The target is a cellulose binding domain-containing protein from Actinomycetes.

Target sequence: MTNTSSSTVNGWTLGFSFPSGQQITNSWNANVTQSGSSVSARNVNYNGTIAPGASASFGFQGTHGGTNGAPTGWTLNGTACSS

Starting binder sequence: QRNKYLKKKNHPVWAVEIIGGGEVKLLEGEELEVNFDKMFDYMREVAKESKSFKEFKKILIKEGVVSENYDENFEELFKEEFEEVVEELKKELQ

In silico complex, binder last:
Amino acid sequence: MTNTSSSTVNGWTLGFSFPSGQQITNSWNANVTQSGSSVSARNVNYNGTIAPGASASFGFQGTHGGTNGAPTGWTLNGTACSS
Amino acid sequence: QRNKYLKKKNHPVWAVEIIGGGEVKLLEGEELEVNFDKMFDYMREVAKESKSFKEFKKILIKEGVVSENYDENFEELFKEEFEEVVEELKKELQ
Repeated sequence: MTNTSSSTVNGWTLGFSFPSGQQITNSWNANVTQSGSSVSARNVNYNGTIAPGASASFGFQGTHGGTNGAPTGWTLNGTACSS
Repeated sequence: QRNKYLKKKNHPVWAVEIIGGGEVKLLEGEELEVNFDKMFDYMREVAKESKSFKEFKKILIKEGVVSENYDENFEELFKEEFEEVVEELKKELQ
């Protein structure tokens, strides 16, 4: 069970920060932008609605300089969330 | 089957699952199994409206299905789906 709330997500923007100089080289299923350590991912036209009990996914590939620390500071539509 | 394994040596792959209620799941590895069902469904609709493989790819990038510098493994996937749709349209002419 992935959506534990009764609320449907209608359009999403996911934010997070890379702690270790990671750089995104390509992505799919989202419009992804990176500015320094800050990353923003916005839904595409076929995955922006997330019903209760459902999920959406996207992905990316990238590089790091030898340390690959976990992303921090996750937000969903501007609201802090957990990973 | 629409699940594909993504891998790229020396370059990590991240997959993110957005779960309602303020939860996000993050997976990382050099090889991940990823479900592409919704992406494939959308790609097929785009292929039906595209006059060429080049136009098909331009639309996929514009809509965020893949980024402009997408992994070359996606190229083969795109060719297979585009050719399949073309064959289906040819059968409809019979």

Every structure and outcome below is a model's prediction, and none has been checked by experiment.

Problem: The first candidate mutates the starting binder with Gly21Pro, at a loop residue that only grazes target Asn3. Is this predicted to weaken or strengthen binding?

Solution: It weakens predicted binding, so the starting design remains the parent, the best design so far. Pro21 only brushes target Asn3, Ser5 and Leu76, and binder Ile18 loses target Phe58. Proline restricts the backbone, which may not suit this parent's pose.

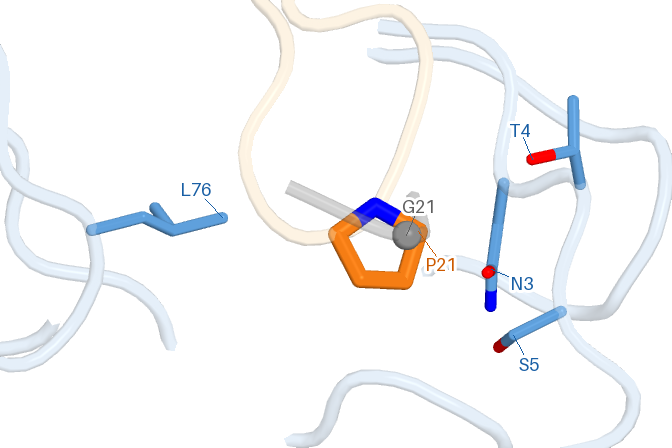
Gly21Pro near target Asn3, Ser5 and Leu76, with the old side chain gray, the new one orange and target residues blue. These views use one predicted model apiece and draw its polar contacts as dashes; only those that persist from model to model count as bonds in the text.

Problem: A candidate combines Gly20Ala, Glu28Thr, Lys38Arg and Val66Met. Binder Glu28 hydrogen-bonds to target Asn68 and Lys38 rests on target Tyr46, while the other two make only glancing contact. Where is it predicted to land relative to the parent?

Solution: Below it. Ala20 gains target Pro52 and a backbone bond to target Ala54, but the Asn68 bond and the contact from position 38 to Tyr46 disappear. Those losses may outweigh the gain.

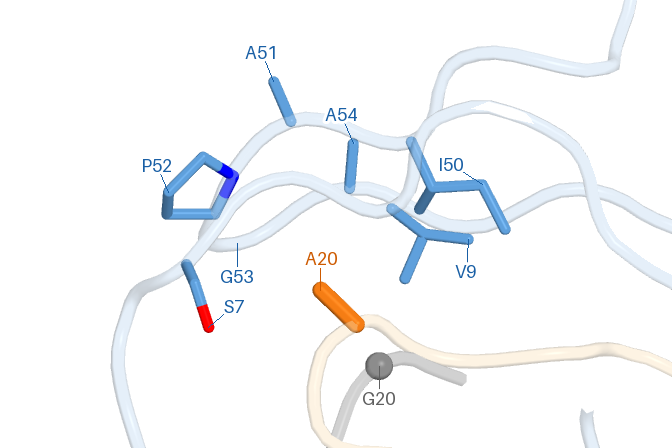
Gly20Ala with target Ile50, Pro52 and Ala54.

Problem: Take Trp14Phe, Ile18Leu, Asn69Tyr and Phe74Tyr. In the binder's first strand, Trp14 lies against target Phe18 and Phe60, and Ile18 against target Trp12, Leu14, Ile50, Phe58 and Leu76. Binder Asn69 bonds to target Thr25's backbone, and Phe74 touches target Trp28. What affinity change is expected?

Solution: A large predicted decrease. Phe14 loses target Phe18, Leu18 loses target Ile50 and Leu76, and Tyr69 drops the hydrogen bond, while Tyr74 keeps its contact. The strand's hydrophobic fit may depend on exact shape, though no mutation is isolated.

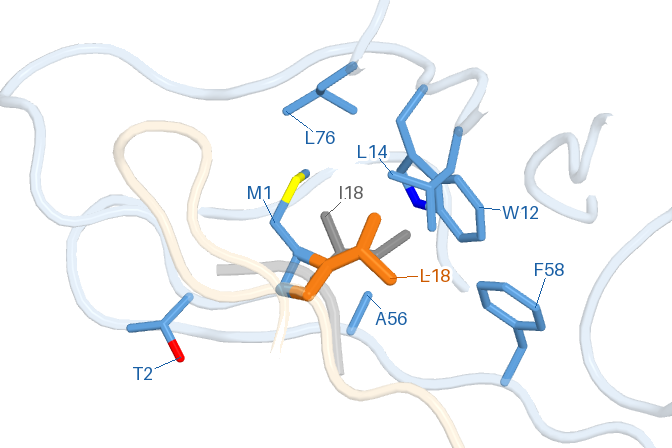
Ile18Leu among target Trp12, Leu14, Phe58 and Leu76.

Problem: Now Ile18Leu comes with Gly21Glu, Met39Gln and Ser67Glu. Binder Ile18 fills that same hydrophobic patch, Gly21 grazes target Asn3, Met39 leans on target Tyr46, and Ser67 hydrogen-bonds to target Ser27. Does modelled binding weaken or strengthen?

Solution: It weakens greatly in the model, which cannot place the binder reliably. No contacts can be read, although Ile18Leu is shared with the previous large drop.

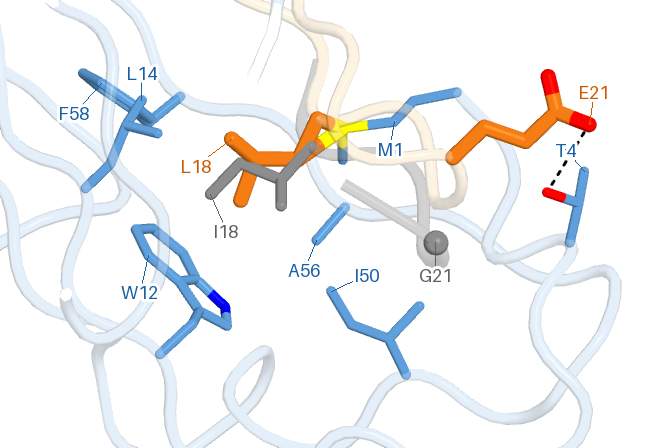
Ile18Leu and Gly21Glu with target Trp12, Leu14, Ile50 and Phe58.

Problem: Asn35Gln lengthens a side chain in the binder's first helix that has no stable hold on the target. Where does the prediction put this candidate?

Solution: On par with the parent, which stays. Gln35 hydrogen-bonds to target Trp28 and Ser57 and touches target Phe58. Such bonds replace bonds to water, so their net value may be small.

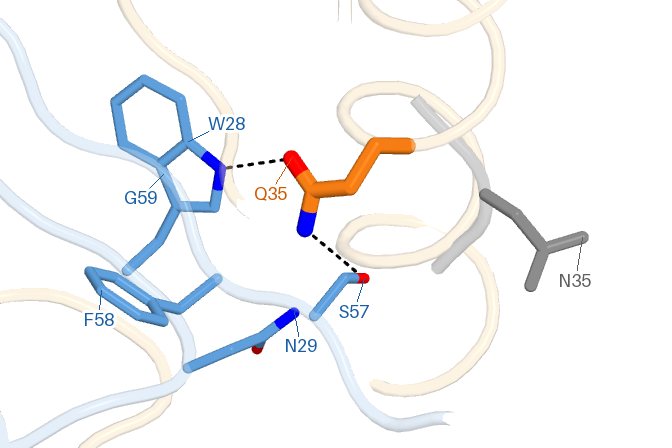
Asn35Gln with target Trp28, Ser57 and Phe58.

Problem: Binder Tyr42, in the same helix, hydrogen-bonds to target Asn45 and lies against both it and target Tyr46. What is the expected affinity change for Tyr42Leu?

Solution: A predicted increase, and this candidate becomes the parent. Leu42 keeps Tyr46 and gives up Asn45, while the backbones of binder Tyr5 and His11 gain bonds to target Gln61. Removing the bulky ring may let the binder settle more comfortably.

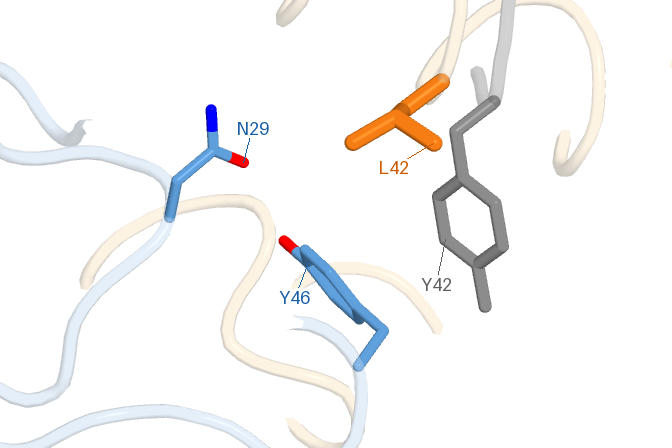
Tyr42Leu near target Asn29 and Tyr46, with the old binder laid onto the new pose.

Problem: Consider Ala15Val, Glu63His, Val66Leu and Phe74Tyr. Binder Phe74, in the third helix, sits against target Asn26 and Trp28, and the others only skim the surface. Is binding predicted to weaken or strengthen?

Solution: Predicted binding weakens. Tyr74 keeps both partners and the other new residues add nothing firm. Binder Asn35 loses a bond to target Trp28, and Ser67 one to target Ser27, so the larger side chains may disturb their neighbours.

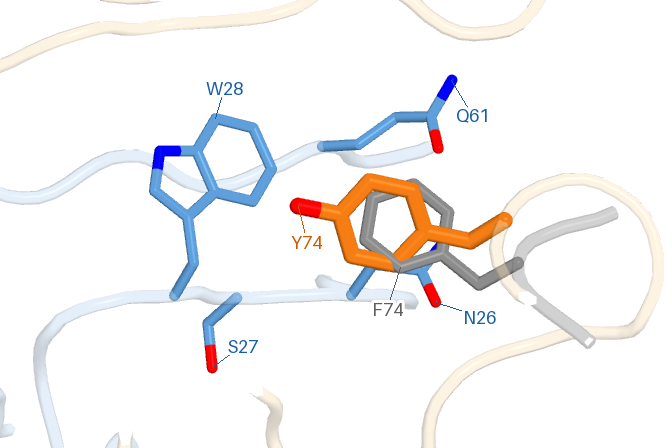
Phe74Tyr with target Asn26 and Trp28.

Problem: In the present parent, binder Asn35 hydrogen-bonds to target Trp28, Ser57 and the backbone of Phe58. Where is Asn35Gln predicted to land now?

Solution: Level with the parent, so it is not kept. Gln35 bonds to target Trp28, Asn29 and Ser57, and touches Phe58 without the backbone bond. Either amide seems able to serve this site.

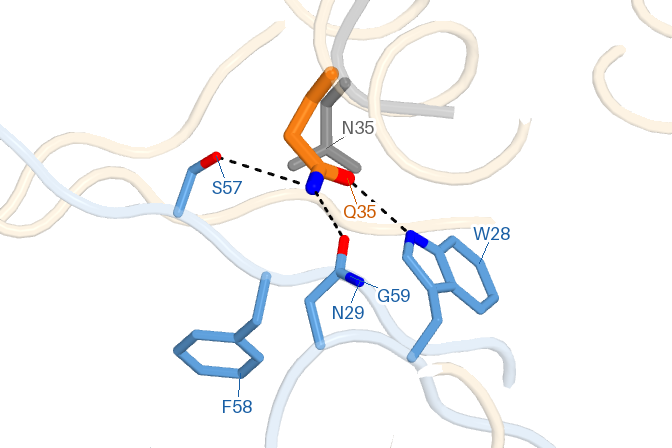
Asn35Gln with target Trp28, Asn29, Ser57 and Phe58.

Problem: A candidate carries Ala15Val, Asn35Val, Val66Phe and Tyr70Ser. Only Asn35, bonded to target Trp28, Ser57 and Phe58, is firmly engaged beforehand. What affinity change is expected?

Solution: A large decrease in predicted affinity. Val35 has no polar group to make those bonds and merely brushes target Ser57, while the other positions stay peripheral. The lost amide is a plausible cause, but Ala15Val also appeared in an earlier decline.

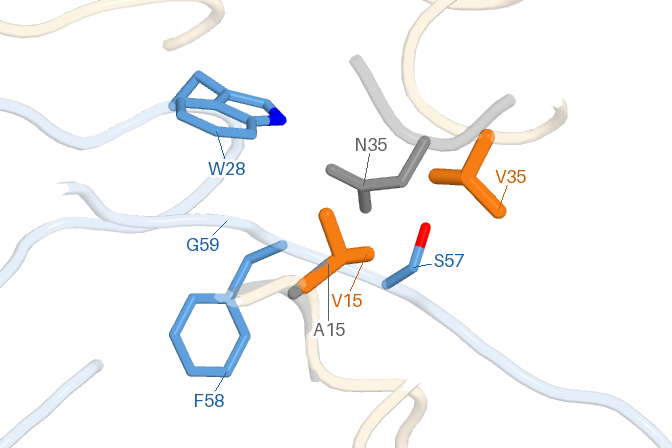
Asn35Val and Ala15Val with target Trp28, Ser57, Phe58 and Gly59.

Problem: Phe74Val alone replaces the binder ring that lies against target Asn26 and Trp28. Does this weaken or strengthen modelled binding?

Solution: It weakens modelled binding. Val74 no longer reaches Trp28 and hardly meets Asn26, and binder Asp71 loses its hydrogen bonds to Asn26. A large ring probably spans a gap here that valine cannot.

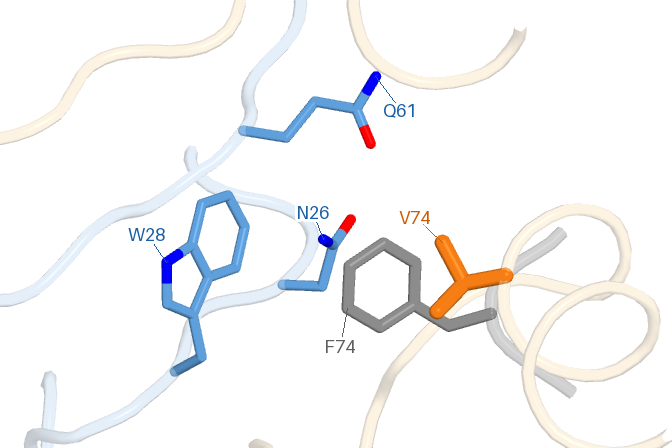
Phe74Val with target Asn26, Trp28 and Gln61.

Problem: Gly21Pro returns, now in the parent carrying Leu42, where binder Gly21 grazes target Ser7. Where is the candidate predicted to land?

Solution: Above the parent, which it replaces. Pro21 settles against target Ser5 and Val9, and binder Lys9 gains a backbone bond to target His64. The same mutation lost ground earlier, so a rigid loop probably helps only when the pose gives proline a surface to rest on.

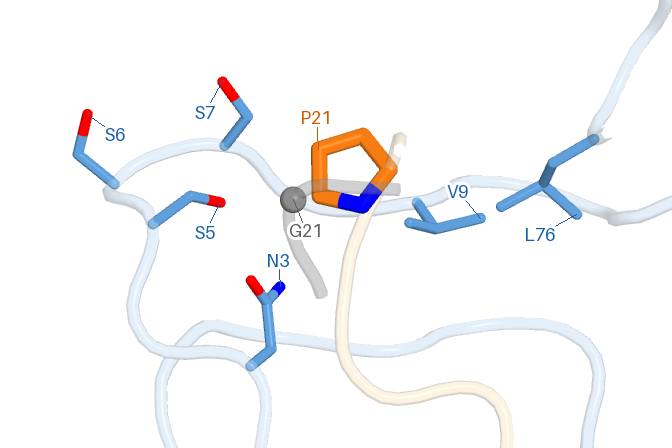
Gly21Pro with target Ser5, Ser7 and Val9.

Problem: Take Trp14Tyr, Gly22Ser, Val24Met and Phe74Thr. Binder Trp14 covers target Phe60 and the loop from Asn68 to Pro71. Gly22 and Val24 pair with target Ser82's backbone, Val24 also touches target Leu14 and Trp74, and Phe74 meets target Asn26 and Trp28. What affinity change is expected?

Solution: A predicted decrease. Tyr14 bonds to target Asn68 but covers less of that loop, Ser22 keeps its pairing, and Met24 trades target Leu14 for Cys81. Thr74 loses target Trp28, as valine did, making it a likely contributor.

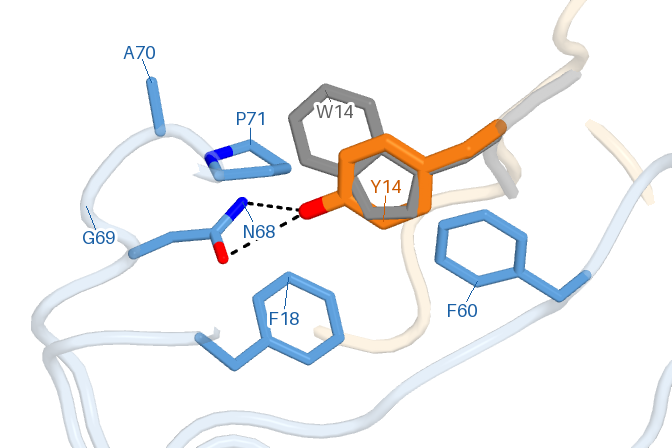
Trp14Tyr with target Phe18, Phe60, Asn68 and Pro71.

Problem: A candidate combines Glu17Met, Lys25Tyr, Glu63Gln and Tyr70Phe. Binder Glu17 hydrogen-bonds to target Ser55 and touches target Ser57, Lys25 touches target Met1, and the others are marginal. Is binding predicted to weaken or strengthen?

Solution: Predicted binding weakens. Met17 touches target Met1 and Ser55 but loses the hydrogen bond, while the other mutated positions keep their contacts. The serines may prefer a polar partner.

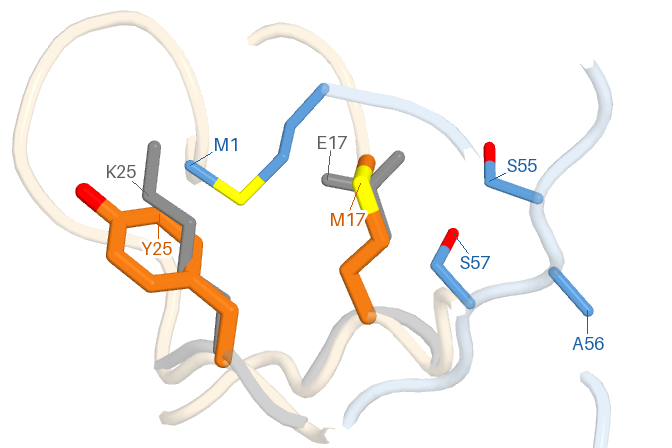
Glu17Met and Lys25Tyr with target Met1, Ser55 and Ser57.

Problem: Consider Asn35Gln, Phe36Ile, Leu42Gln and Glu72Lys. Binder Asn35 bonds to target Trp28 and Ser57, Phe36 touches target Trp28, Leu42 touches target Tyr46, and Glu72 has no lasting contact. Where does the prediction place this candidate?

Solution: Above the parent, and all four mutations carry forward. Gln35 adds a bond to target Asn29, and Gln42 bonds to both Asn29 and Tyr46. Ile36 only skims Trp28, and Lys72 stays clear. The polar network may explain the gain, but Asn35Gln alone was neutral in earlier parents and the rest are not isolated.

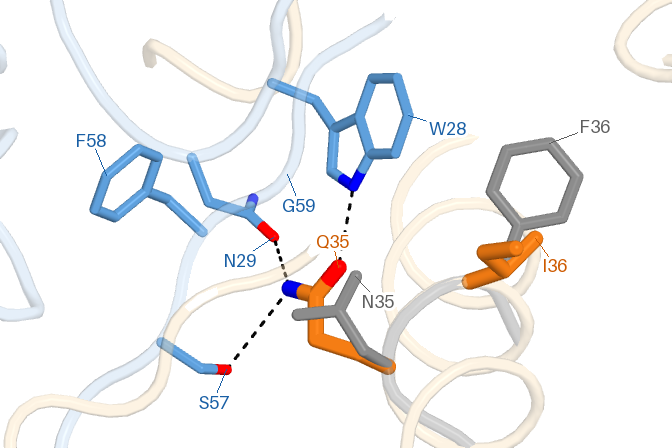
Asn35Gln and Phe36Ile with target Trp28, Asn29, Ser57 and Phe58.

Problem: Binder His11, in the loop before the first strand, touches target Gln61 and Thr63 and bonds to Gln61 through its backbone. What is the expected affinity change for His11Glu?

Solution: None to speak of is predicted, and the parent stays. Glu11 keeps those contacts and adds a hydrogen bond to target Thr25, but binder Asn10 loses its hold on target His64. The two changes may cancel.

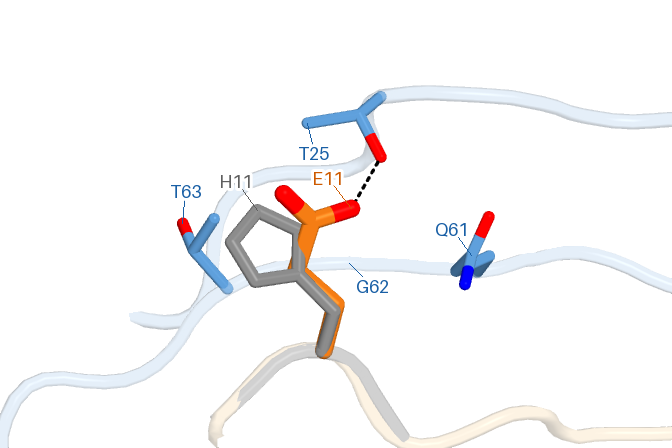
His11Glu with target Thr25, Gln61, Gly62 and Thr63.

Problem: Now His11Glu comes with Phe40Tyr, Asn73Asp and Lys91Leu. Binder His11 sits by target Gln61 and Thr63, and the others make no consistent target contact. Does modelled binding weaken or strengthen?

Solution: It strengthens modelled binding, and this candidate becomes the parent. Glu11 again bonds to target Thr25, this time with binder Asn10 still holding target His64. The other three remain off the interface. Since His11Glu alone was neutral, they probably contribute indirectly, in a way the contacts do not explain.

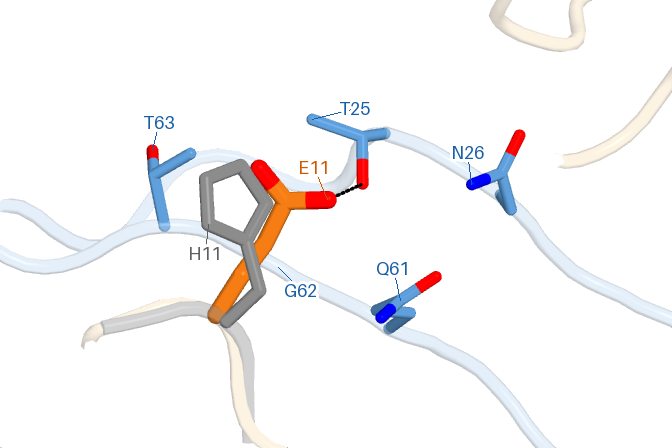
His11Glu with target Thr25, Gln61 and Thr63.

Problem: Binder Val24, in the second strand, touches target Leu14, Trp74 and Ser83 and pairs with target Ser82's backbone. Where is Val24Ala predicted to land?

Solution: On par with the parent, which is retained. Ala24 loses the side-chain contacts but keeps the backbone pairing, and binder Val16 picks up target Leu14, perhaps compensating.

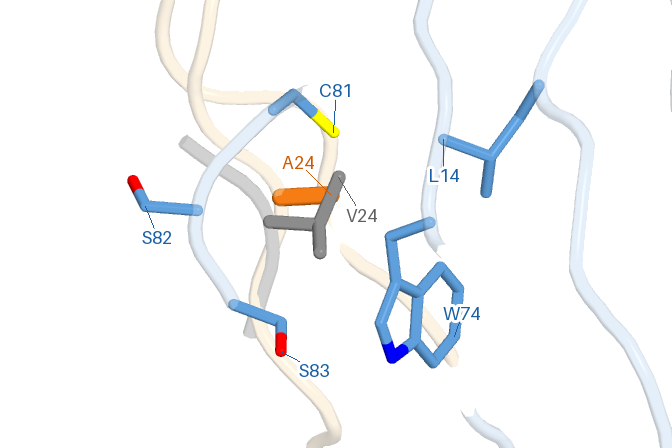
Val24Ala with target Leu14, Trp74, Ser82 and Ser83.

The best design overall is that last parent, predicted to bind far better than the start, with a confidently modelled interface. Its net mutations are His11Glu, Gly21Pro, Asn35Gln, Phe36Ile, Phe40Tyr, Tyr42Gln, Glu72Lys, Asn73Asp and Lys91Leu.

Final binder sequence: QRNKYLKKKNEPVWAVEIIGPGEVKLLEGEELEVQIDKMYDQMREVAKESKSFKEFKKILIKEGVVSENYDKDFEELFKEEFEEVVEELKLELQ

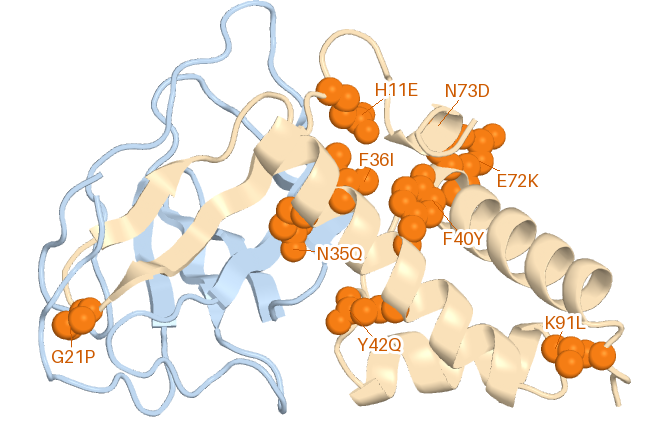
The final complex, with the target pale blue, the binder pale orange and side chains that differ from the start as orange spheres.

The predictions favor a binder whose backbone at Pro12, Trp14, Val16 and Ile18 pairs with target Gly62, Phe60, Phe58 and Ala56. Along this stretch they favor tryptophan at 14 over target Phe60 and Pro71, a polar residue at 17 facing target Ser55, and isoleucine at 18 in the patch formed by target Trp12, Leu14, Ile50 and Leu76. These preferences come from combined mutations and are tentative. Binder positions 22 and 24 pair with target Ser82, and the side chain at 24 can shrink to alanine.

Around target Trp28 and Asn29, the predictions favor an amide at binder position 35, leucine or glutamine in place of tyrosine at 42, and phenylalanine at 74. Proline at 21 is favored where it can rest on target Val9. They argue against small residues at 74 and, less directly, against leucine at 18, valine at 15, and nonpolar residues at 17 or 35. An added hydrogen bond does not by itself ensure better predicted binding.